# A helical minibinder against a BrnT family toxin

The surface this binder covers on its target, a BrnT family toxin, runs from a helix near the C terminus across neighbouring strands and loops. It mixes hydrophobic side chains with arginines and a lysine. The binder is a helical protein of 67 residues.

Target sequence: MKVETTLYGIRFEWDSEKAATNLRKHGVSFEIAREAFFDPFVRVVEASGENEARDALIGMTREGRLLFVVHIEHTDEIFRLISARPATVAERRLYEDG

Starting binder: MSSYEKWVSAMDDLVDLYLEGKEEEFEEKVLEVLEELYPEDVKQYTPAELVQDGISQVELIIDMRNQ

Predicted structure:
Amino acid sequence: MKVETTLYGIRFEWDSEKAATNLRKHGVSFEIAREAFFDPFVRVVEASGENEARDALIGMTREGRLLFVVHIEHTDEIFRLISARPATVAERRLYEDG
Amino acid sequence: MSSYEKWVSAMDDLVDLYLEGKEEEFEEKVLEVLEELYPEDVKQYTPAELVQDGISQVELIIDMRNQ
Repeated sequence: MKVETTLYGIRFEWDSEKAATNLRKHGVSFEIAREAFFDPFVRVVEASGENEARDALIGMTREGRLLFVVHIEHTDEIFRLISARPATVAERRLYEDG
Repeated sequence: MSSYEKWVSAMDDLVDLYLEGKEEEFEEKVLEVLEELYPEDVKQYTPAELVQDGISQVELIIDMRNQ
């Protein structure tokens, strides 16, 4: 089932079952994950091989959680969230060094 | 190469260990690589937390390959 939401005028979408699985597995809701897109210090990194057009970001939520968020940007400026989890040690260092 | 690039370069070996069910070898390799590349940062975490970082990264790569 597709969920469509808006935060600060930006459109987001996701599959509701994937969001539930992500919350159980990683403790991160996709509602919270959207906040990372608005971190002024966000780092964009590649998260896919040559056969997939996926991006990832490392960004801070409003409550101060640093997240790794895999997403797809559609041409209509909609972000589809694929997964979200706490950043690893390596990812936090990359973010802080930037 | 940066520490992050070196970490990413280790992923193929880590994925192989993970998929082959070589749990102890996987855990040992994750800790070894993270300690080598991030010696000061790893001091803030338990070994179990660091192993979970390795699992998180490998699972991302596996999920991307299956898409």

All structures and outcomes here are computed from models of the interface, and none is measured. Each mutant is compared with the parent sequence, meaning the best design up to that point. Mutations always refer to the binder.

## The charged contacts and the binder's tail

The first mutant combines D41W in helix 3 with S56Q in helix 4. Binder D41 forms a salt bridge with target R93, and binder S56 rests against target R85. Predicted affinity falls, and the model cannot place the mutant reliably. Tryptophan cannot keep the salt bridge, a plausible cost, though either mutation could be responsible.

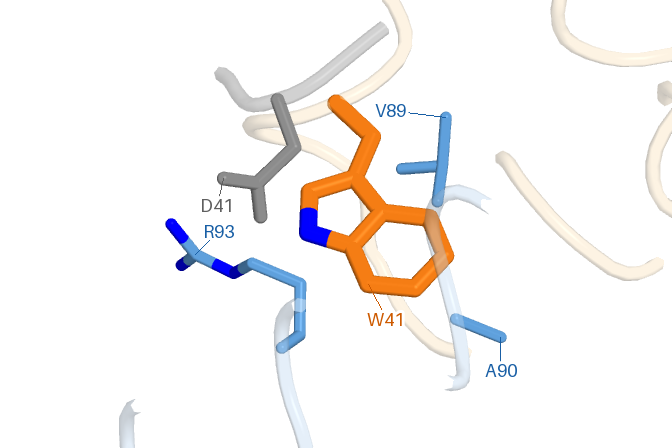
D41W near target V89, A90 and R93, with the old side chain in gray, the new one in orange and target residues in blue. Throughout, dashed lines are the polar contacts of just the one model drawn; the text follows the consensus of the predictions, so the two can differ.

At the binder's C terminus, M64E replaces a methionine lying against target A47, and Q67R replaces a glutamine that packs against and hydrogen bonds to target R54. The calculation disfavors the pair and finds no convincing arrangement. Charging a hydrophobic contact and setting arginine beside arginine are both possible penalties.

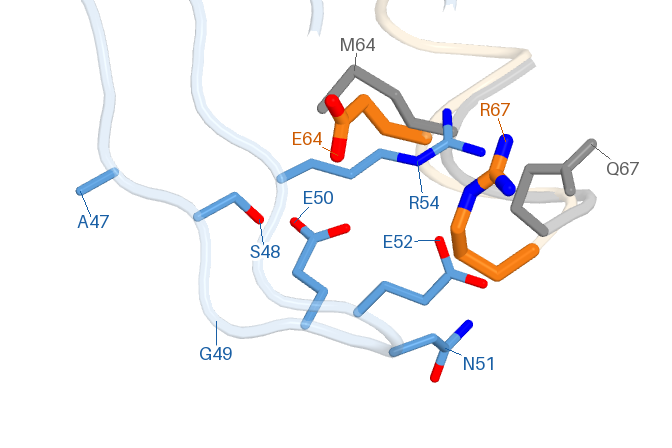
M64E and Q67R beside target residues A47 through E52 and R54.

Binder E59, in helix 4, makes a salt bridge with target K25. With E59M, predicted binding is much weaker and the docking becomes uncertain. Methionine offers similar reach without a charge, which suggests that the lysine needs an acidic partner.

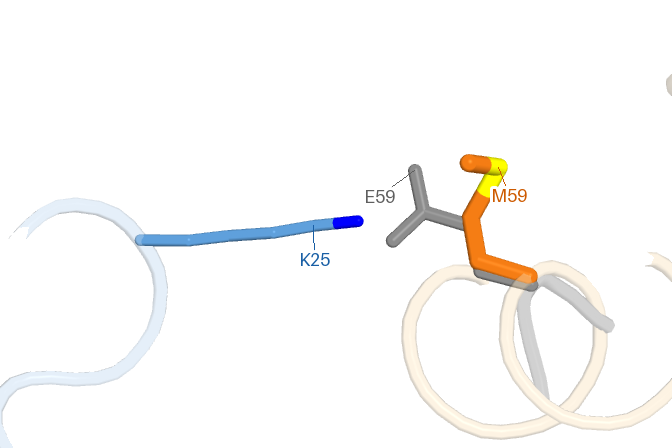
E59M near target K25, with the mutant laid onto the parent's pose.

R65I changes a helix 4 residue that has no steady contact with the target. It is predicted to impair binding, and no dependable pose emerges. The contacts do not explain this, although β-branched isoleucine generally suits a helix less well than arginine.

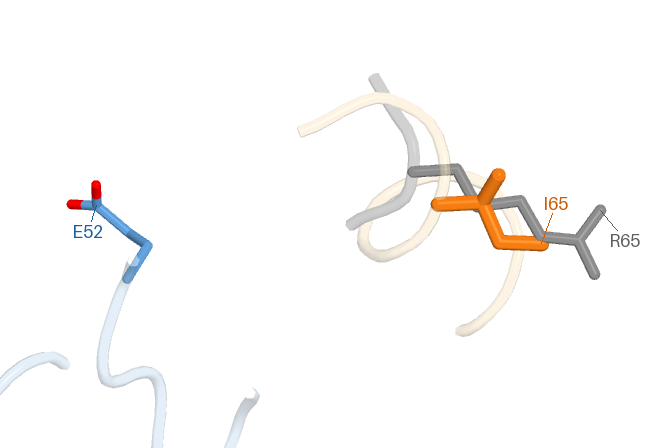
R65I shown with target E52.

In helix 1, W7D replaces a tryptophan that packs against target A90. Predicted affinity drops, leaving the binder's position unresolved. A broad ring can cover an exposed alanine, whereas a short, charged aspartate probably leaves it bare and may also loosen the binder's own core.

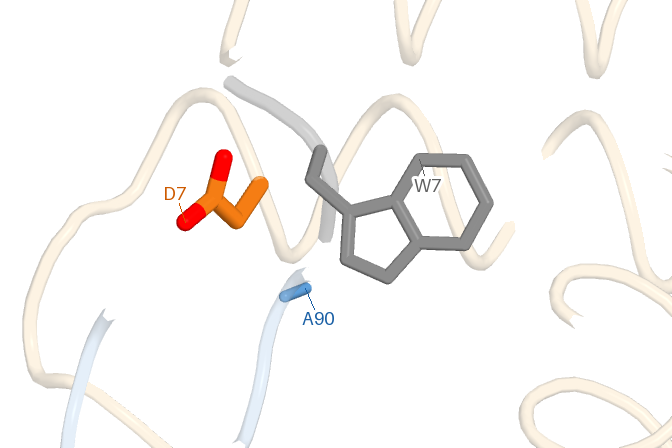
W7D beside target A90.

## Helix 4 along the strands and the T88 loop

S56D alters the binder serine that lies against target R85. The calculation favors this mutant, which becomes the parent sequence. The aspartate still packs against R85, and although no salt bridge appears, a negative charge near arginine is a reasonable explanation. The earlier glutamine here offered no such charge, but it was not tested alone.

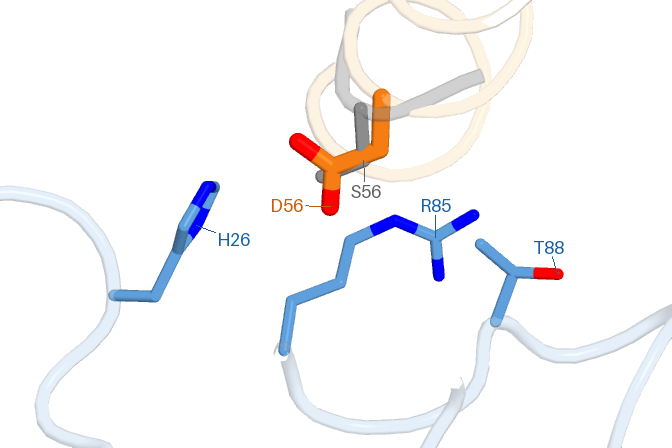
S56D among target H26, R85 and T88.

One turn along, binder L60 packs against target F68. L60K is predicted to impair binding severely, with no trustworthy placement of the binder. Lysine probably puts a charge where the phenyl ring calls for a hydrophobic partner.

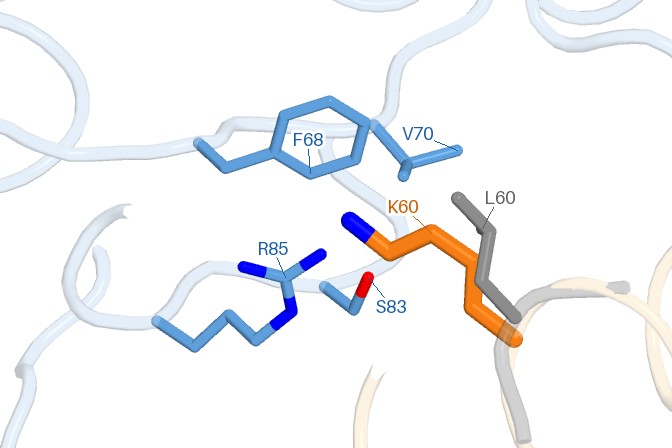
L60K overlaid on the parent's pose, near target F68, V70, S83 and R85.

Binder D53 packs against target T88 and hydrogen bonds to the backbone of target V89. With D53K, predicted affinity falls. The binder adopts a different pose, in which the lysine touches target F41. Lysine cannot accept a hydrogen bond from a backbone amide as aspartate can, so the mutation may remove an anchor for the original pose.

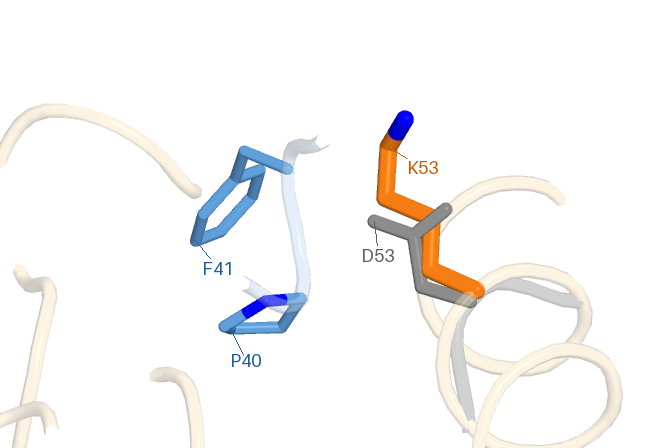
D53K near target P40 and F41, with the old binder laid onto the new pose.

D53Y puts an aromatic ring in place of the same contact with target T88 and V89. Predicted binding is far weaker, and the model settles on no clear pose. Together, these substitutions suggest that the site suits a short hydrogen bond acceptor and accommodates longer side chains poorly.

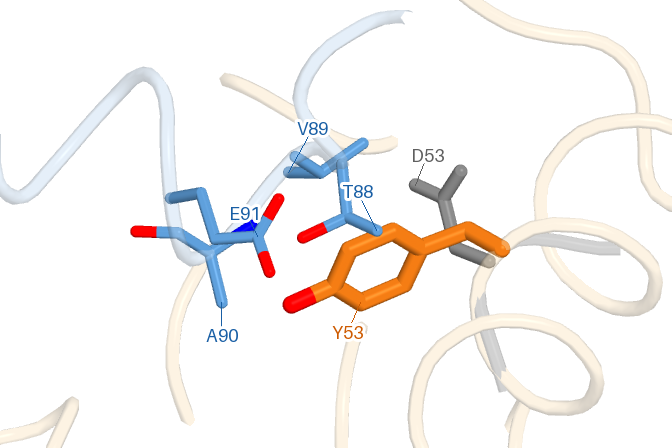
D53Y beside target T88, V89, A90 and E91, superimposed on the parent's pose.

E59Q turns the glutamate paired with target K25 into its neutral amide. The calculation strongly disfavors it and cannot dock it with confidence. Glutamine keeps nearly the same shape and can still hydrogen bond, so this result, like that of E59M, points to the charge itself.

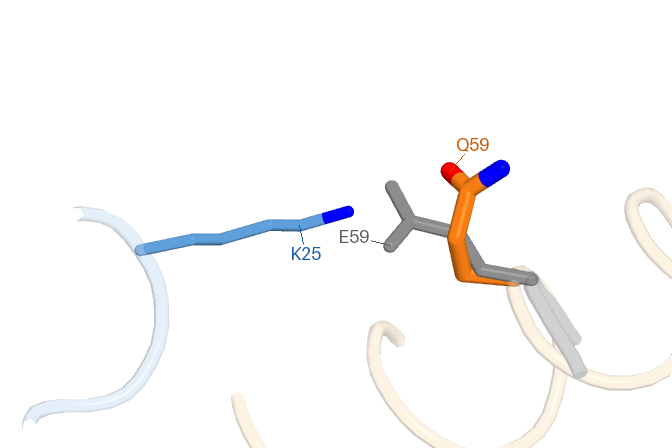
E59Q beside target K25.

L50I and Q57K change helix 4 residues that only graze the target, L50 at target V89 and Q57 at target T88 and E91. Predicted affinity falls sharply, and the complex is poorly defined. Lysine might be repelled by nearby target R85, or isoleucine might disturb the helix, but this mutant cannot distinguish the two.

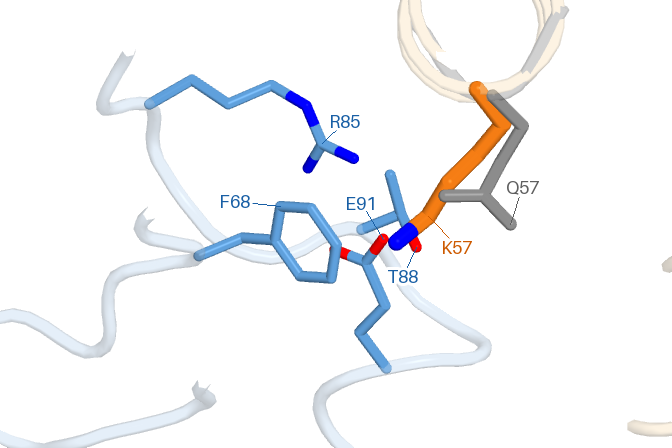
Q57K laid onto the parent's pose, with target F68, R85, T88 and E91.

## Both ends of the interface

Y4K replaces a helix 1 tyrosine that covers target A90 and L94, and it comes paired with E59Q at the salt bridge to target K25. Predicted binding is much weaker, with no reliable pose. Because E59Q alone already causes a large drop, this says little about position 4.

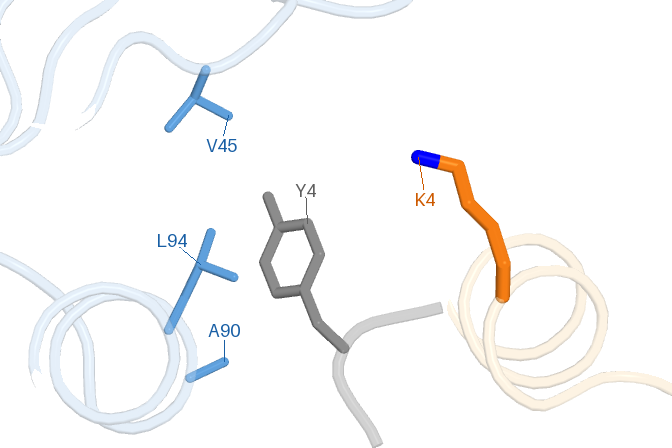
Y4K near target V45, A90 and L94, overlaid on the parent's pose.

Y45F removes the hydroxyl from a binder loop tyrosine that packs against target V89, while Q67R replaces the glutamine now simply resting on target R54. The combination is predicted to impair binding greatly, and its placement is uncertain. Q67R has now appeared in two disfavored pairs, consistent with repulsion from R54 without proving it.

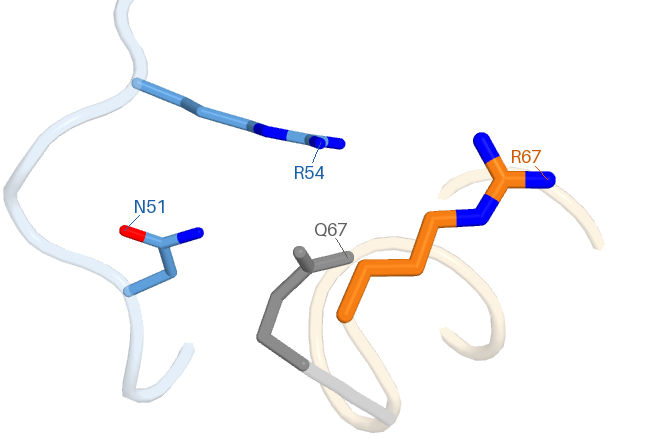
Q67R beside target N51 and R54, superimposed on the parent's pose.

Y4L and L60I keep hydrophobic side chains where the binder meets target A90 and L94 and target F68, respectively. Predicted affinity falls steeply, and no credible arrangement is found. Leucine covers less area than tyrosine, and isoleucine branches closer to the backbone than leucine, so shape may matter at either site.

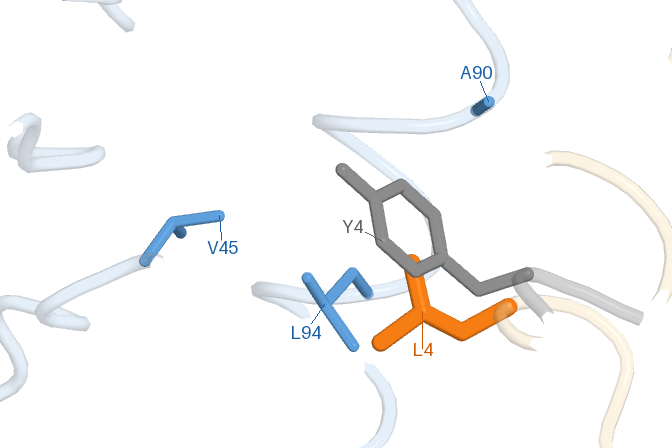
Y4L laid onto the parent's pose, near target V45, A90 and L94.

Binder M64 lies against target A47 and S48 in the current parent. M64H is strongly disfavored by the calculation, which leaves the pose unsettled. A rigid, polar ring probably follows this surface less well than flexible methionine, and the earlier pair containing M64E fits that reading.

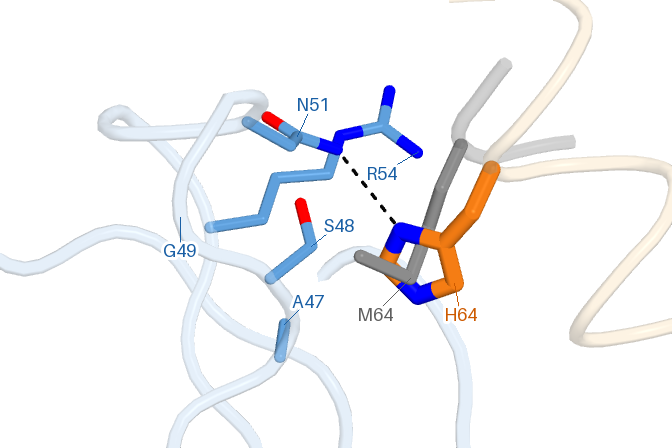
M64H among target A47, S48, G49, N51 and R54.

## Around target V89 and the neighbouring strands

Y45F now appears alone, at the binder tyrosine touching target V89. Predicted binding is weaker. The phenylalanine still packs against V89, and binder D41 even loses an unfavorable proximity to target E96, so the contacts do not account for the result. The larger drop with Q67R included suggests that the arginine adds a cost of its own.

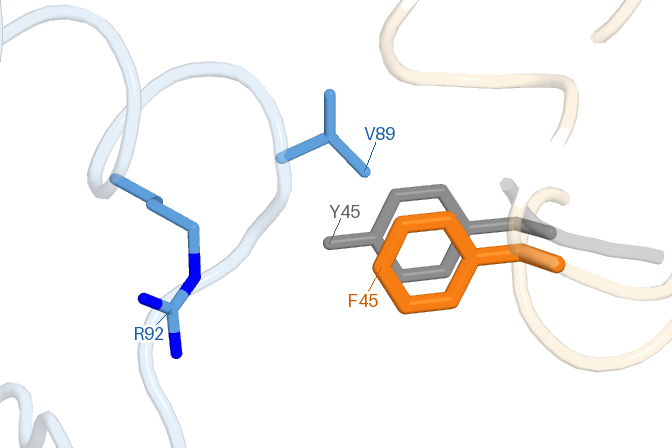
Y45F with target V89 and R92.

D41E lengthens the binder acid that pairs with target R93 and sits near target E96, while R65L changes a residue with no steady target contact. Predicted affinity falls a long way, and the binder has no well-defined position. A longer acid may misalign the salt bridge, but R65I was disfavored alone, so losing that arginine could also contribute.

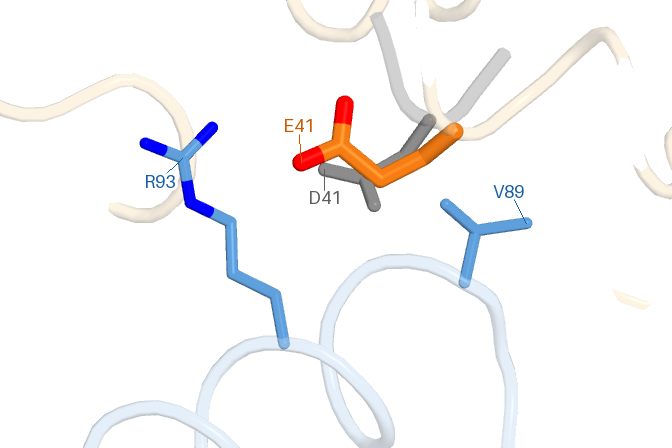
D41E near target V89 and R93.

Q44N shortens a helix 3 residue with no steady target contact, and Q57E adds a charge to the glutamine that brushes target T88 and E91. Predicted binding is much stronger, and both mutations enter the parent sequence. Binder E57 hydrogen bonds to T88 and packs against T88 and E91, despite sharing E91's charge. Binder L50 also settles against target V89, while N44 still makes no steady contact. The new hydrogen bond may help, and an acid may suit the vicinity of target R85 better than the earlier lysine, but neither mutation is tested alone.

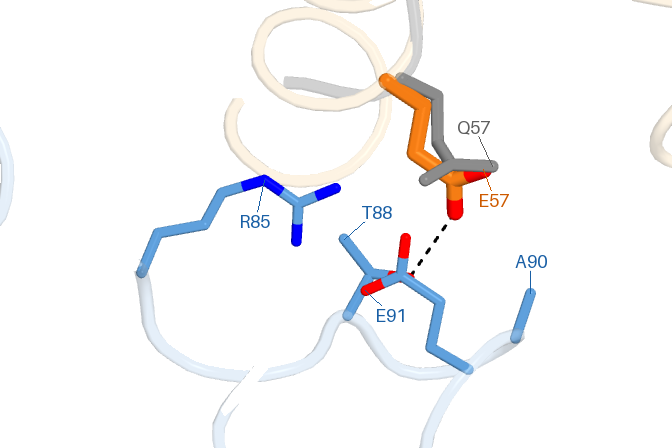
Q57E among target R85, T88, A90 and E91.

V42A trims a helix 3 residue that has no steady target contact, and L60Y enlarges the leucine against target F68. Predicted affinity rises, and both are carried forward. Binder Y60 reaches target V70 as well as F68, while A42 remains without steady contact. Binder D41 gains packing against target V89, but L50 loses it, and E57 loses its hydrogen bond and packing with target T88. The ring plausibly covers the hydrophobic patch more fully than leucine, lysine or isoleucine, though V42A may share the credit.

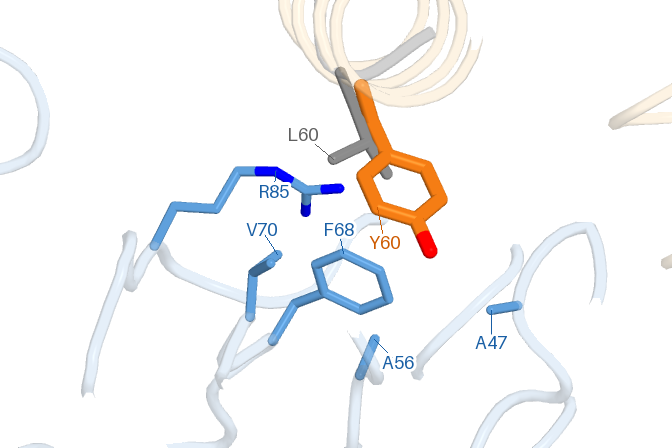
L60Y among target A47, A56, F68, V70 and R85.

## The assembled interface

The best design carries V42A, Q44N, S56D, Q57E and L60Y. Its predicted binding is far stronger than that of the starting binder, and its interface is modelled with confidence.

Final binder: MSSYEKWVSAMDDLVDLYLEGKEEEFEEKVLEVLEELYPEDAKNYTPAELVQDGIDEVEYIIDMRNQ

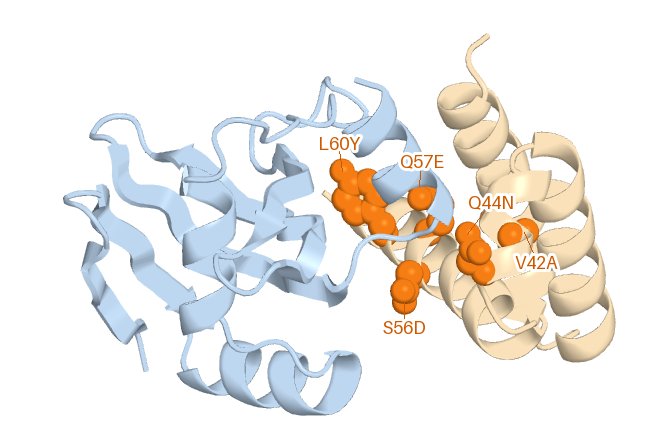
The final complex, with the target in pale blue, the binder in pale orange and side chains that differ from the start as orange spheres.

The predictions favor acidic side chains facing this target's basic residues: binder E59 at target K25, D56 at target R85 and, on less direct evidence, D41 at target R93. They also favor the short acceptor D53 at the backbone of target V89. Glutamate at binder position 57 belongs to a strongly favored pair, although its hydrogen bond does not persist.

The hydrophobic surfaces appear to want broad rings. Binder Y4, W7, Y38 and Y45 cover the target helix at V89, A90 and L94, and binder Y60 spans target F68 and V70. At the tail, flexible M64 and neutral Q67 end up against target R54, with Q67 also touching target N51.

The calculations argue against neutralizing binder E59, putting lysine or tyrosine at 53, charging 7 or 60, placing histidine at 64 and, more tentatively, placing arginine at 67. They also favor keeping the hydroxyl of binder Y45 and the arginine at 65, even though no steady target contact explains either preference.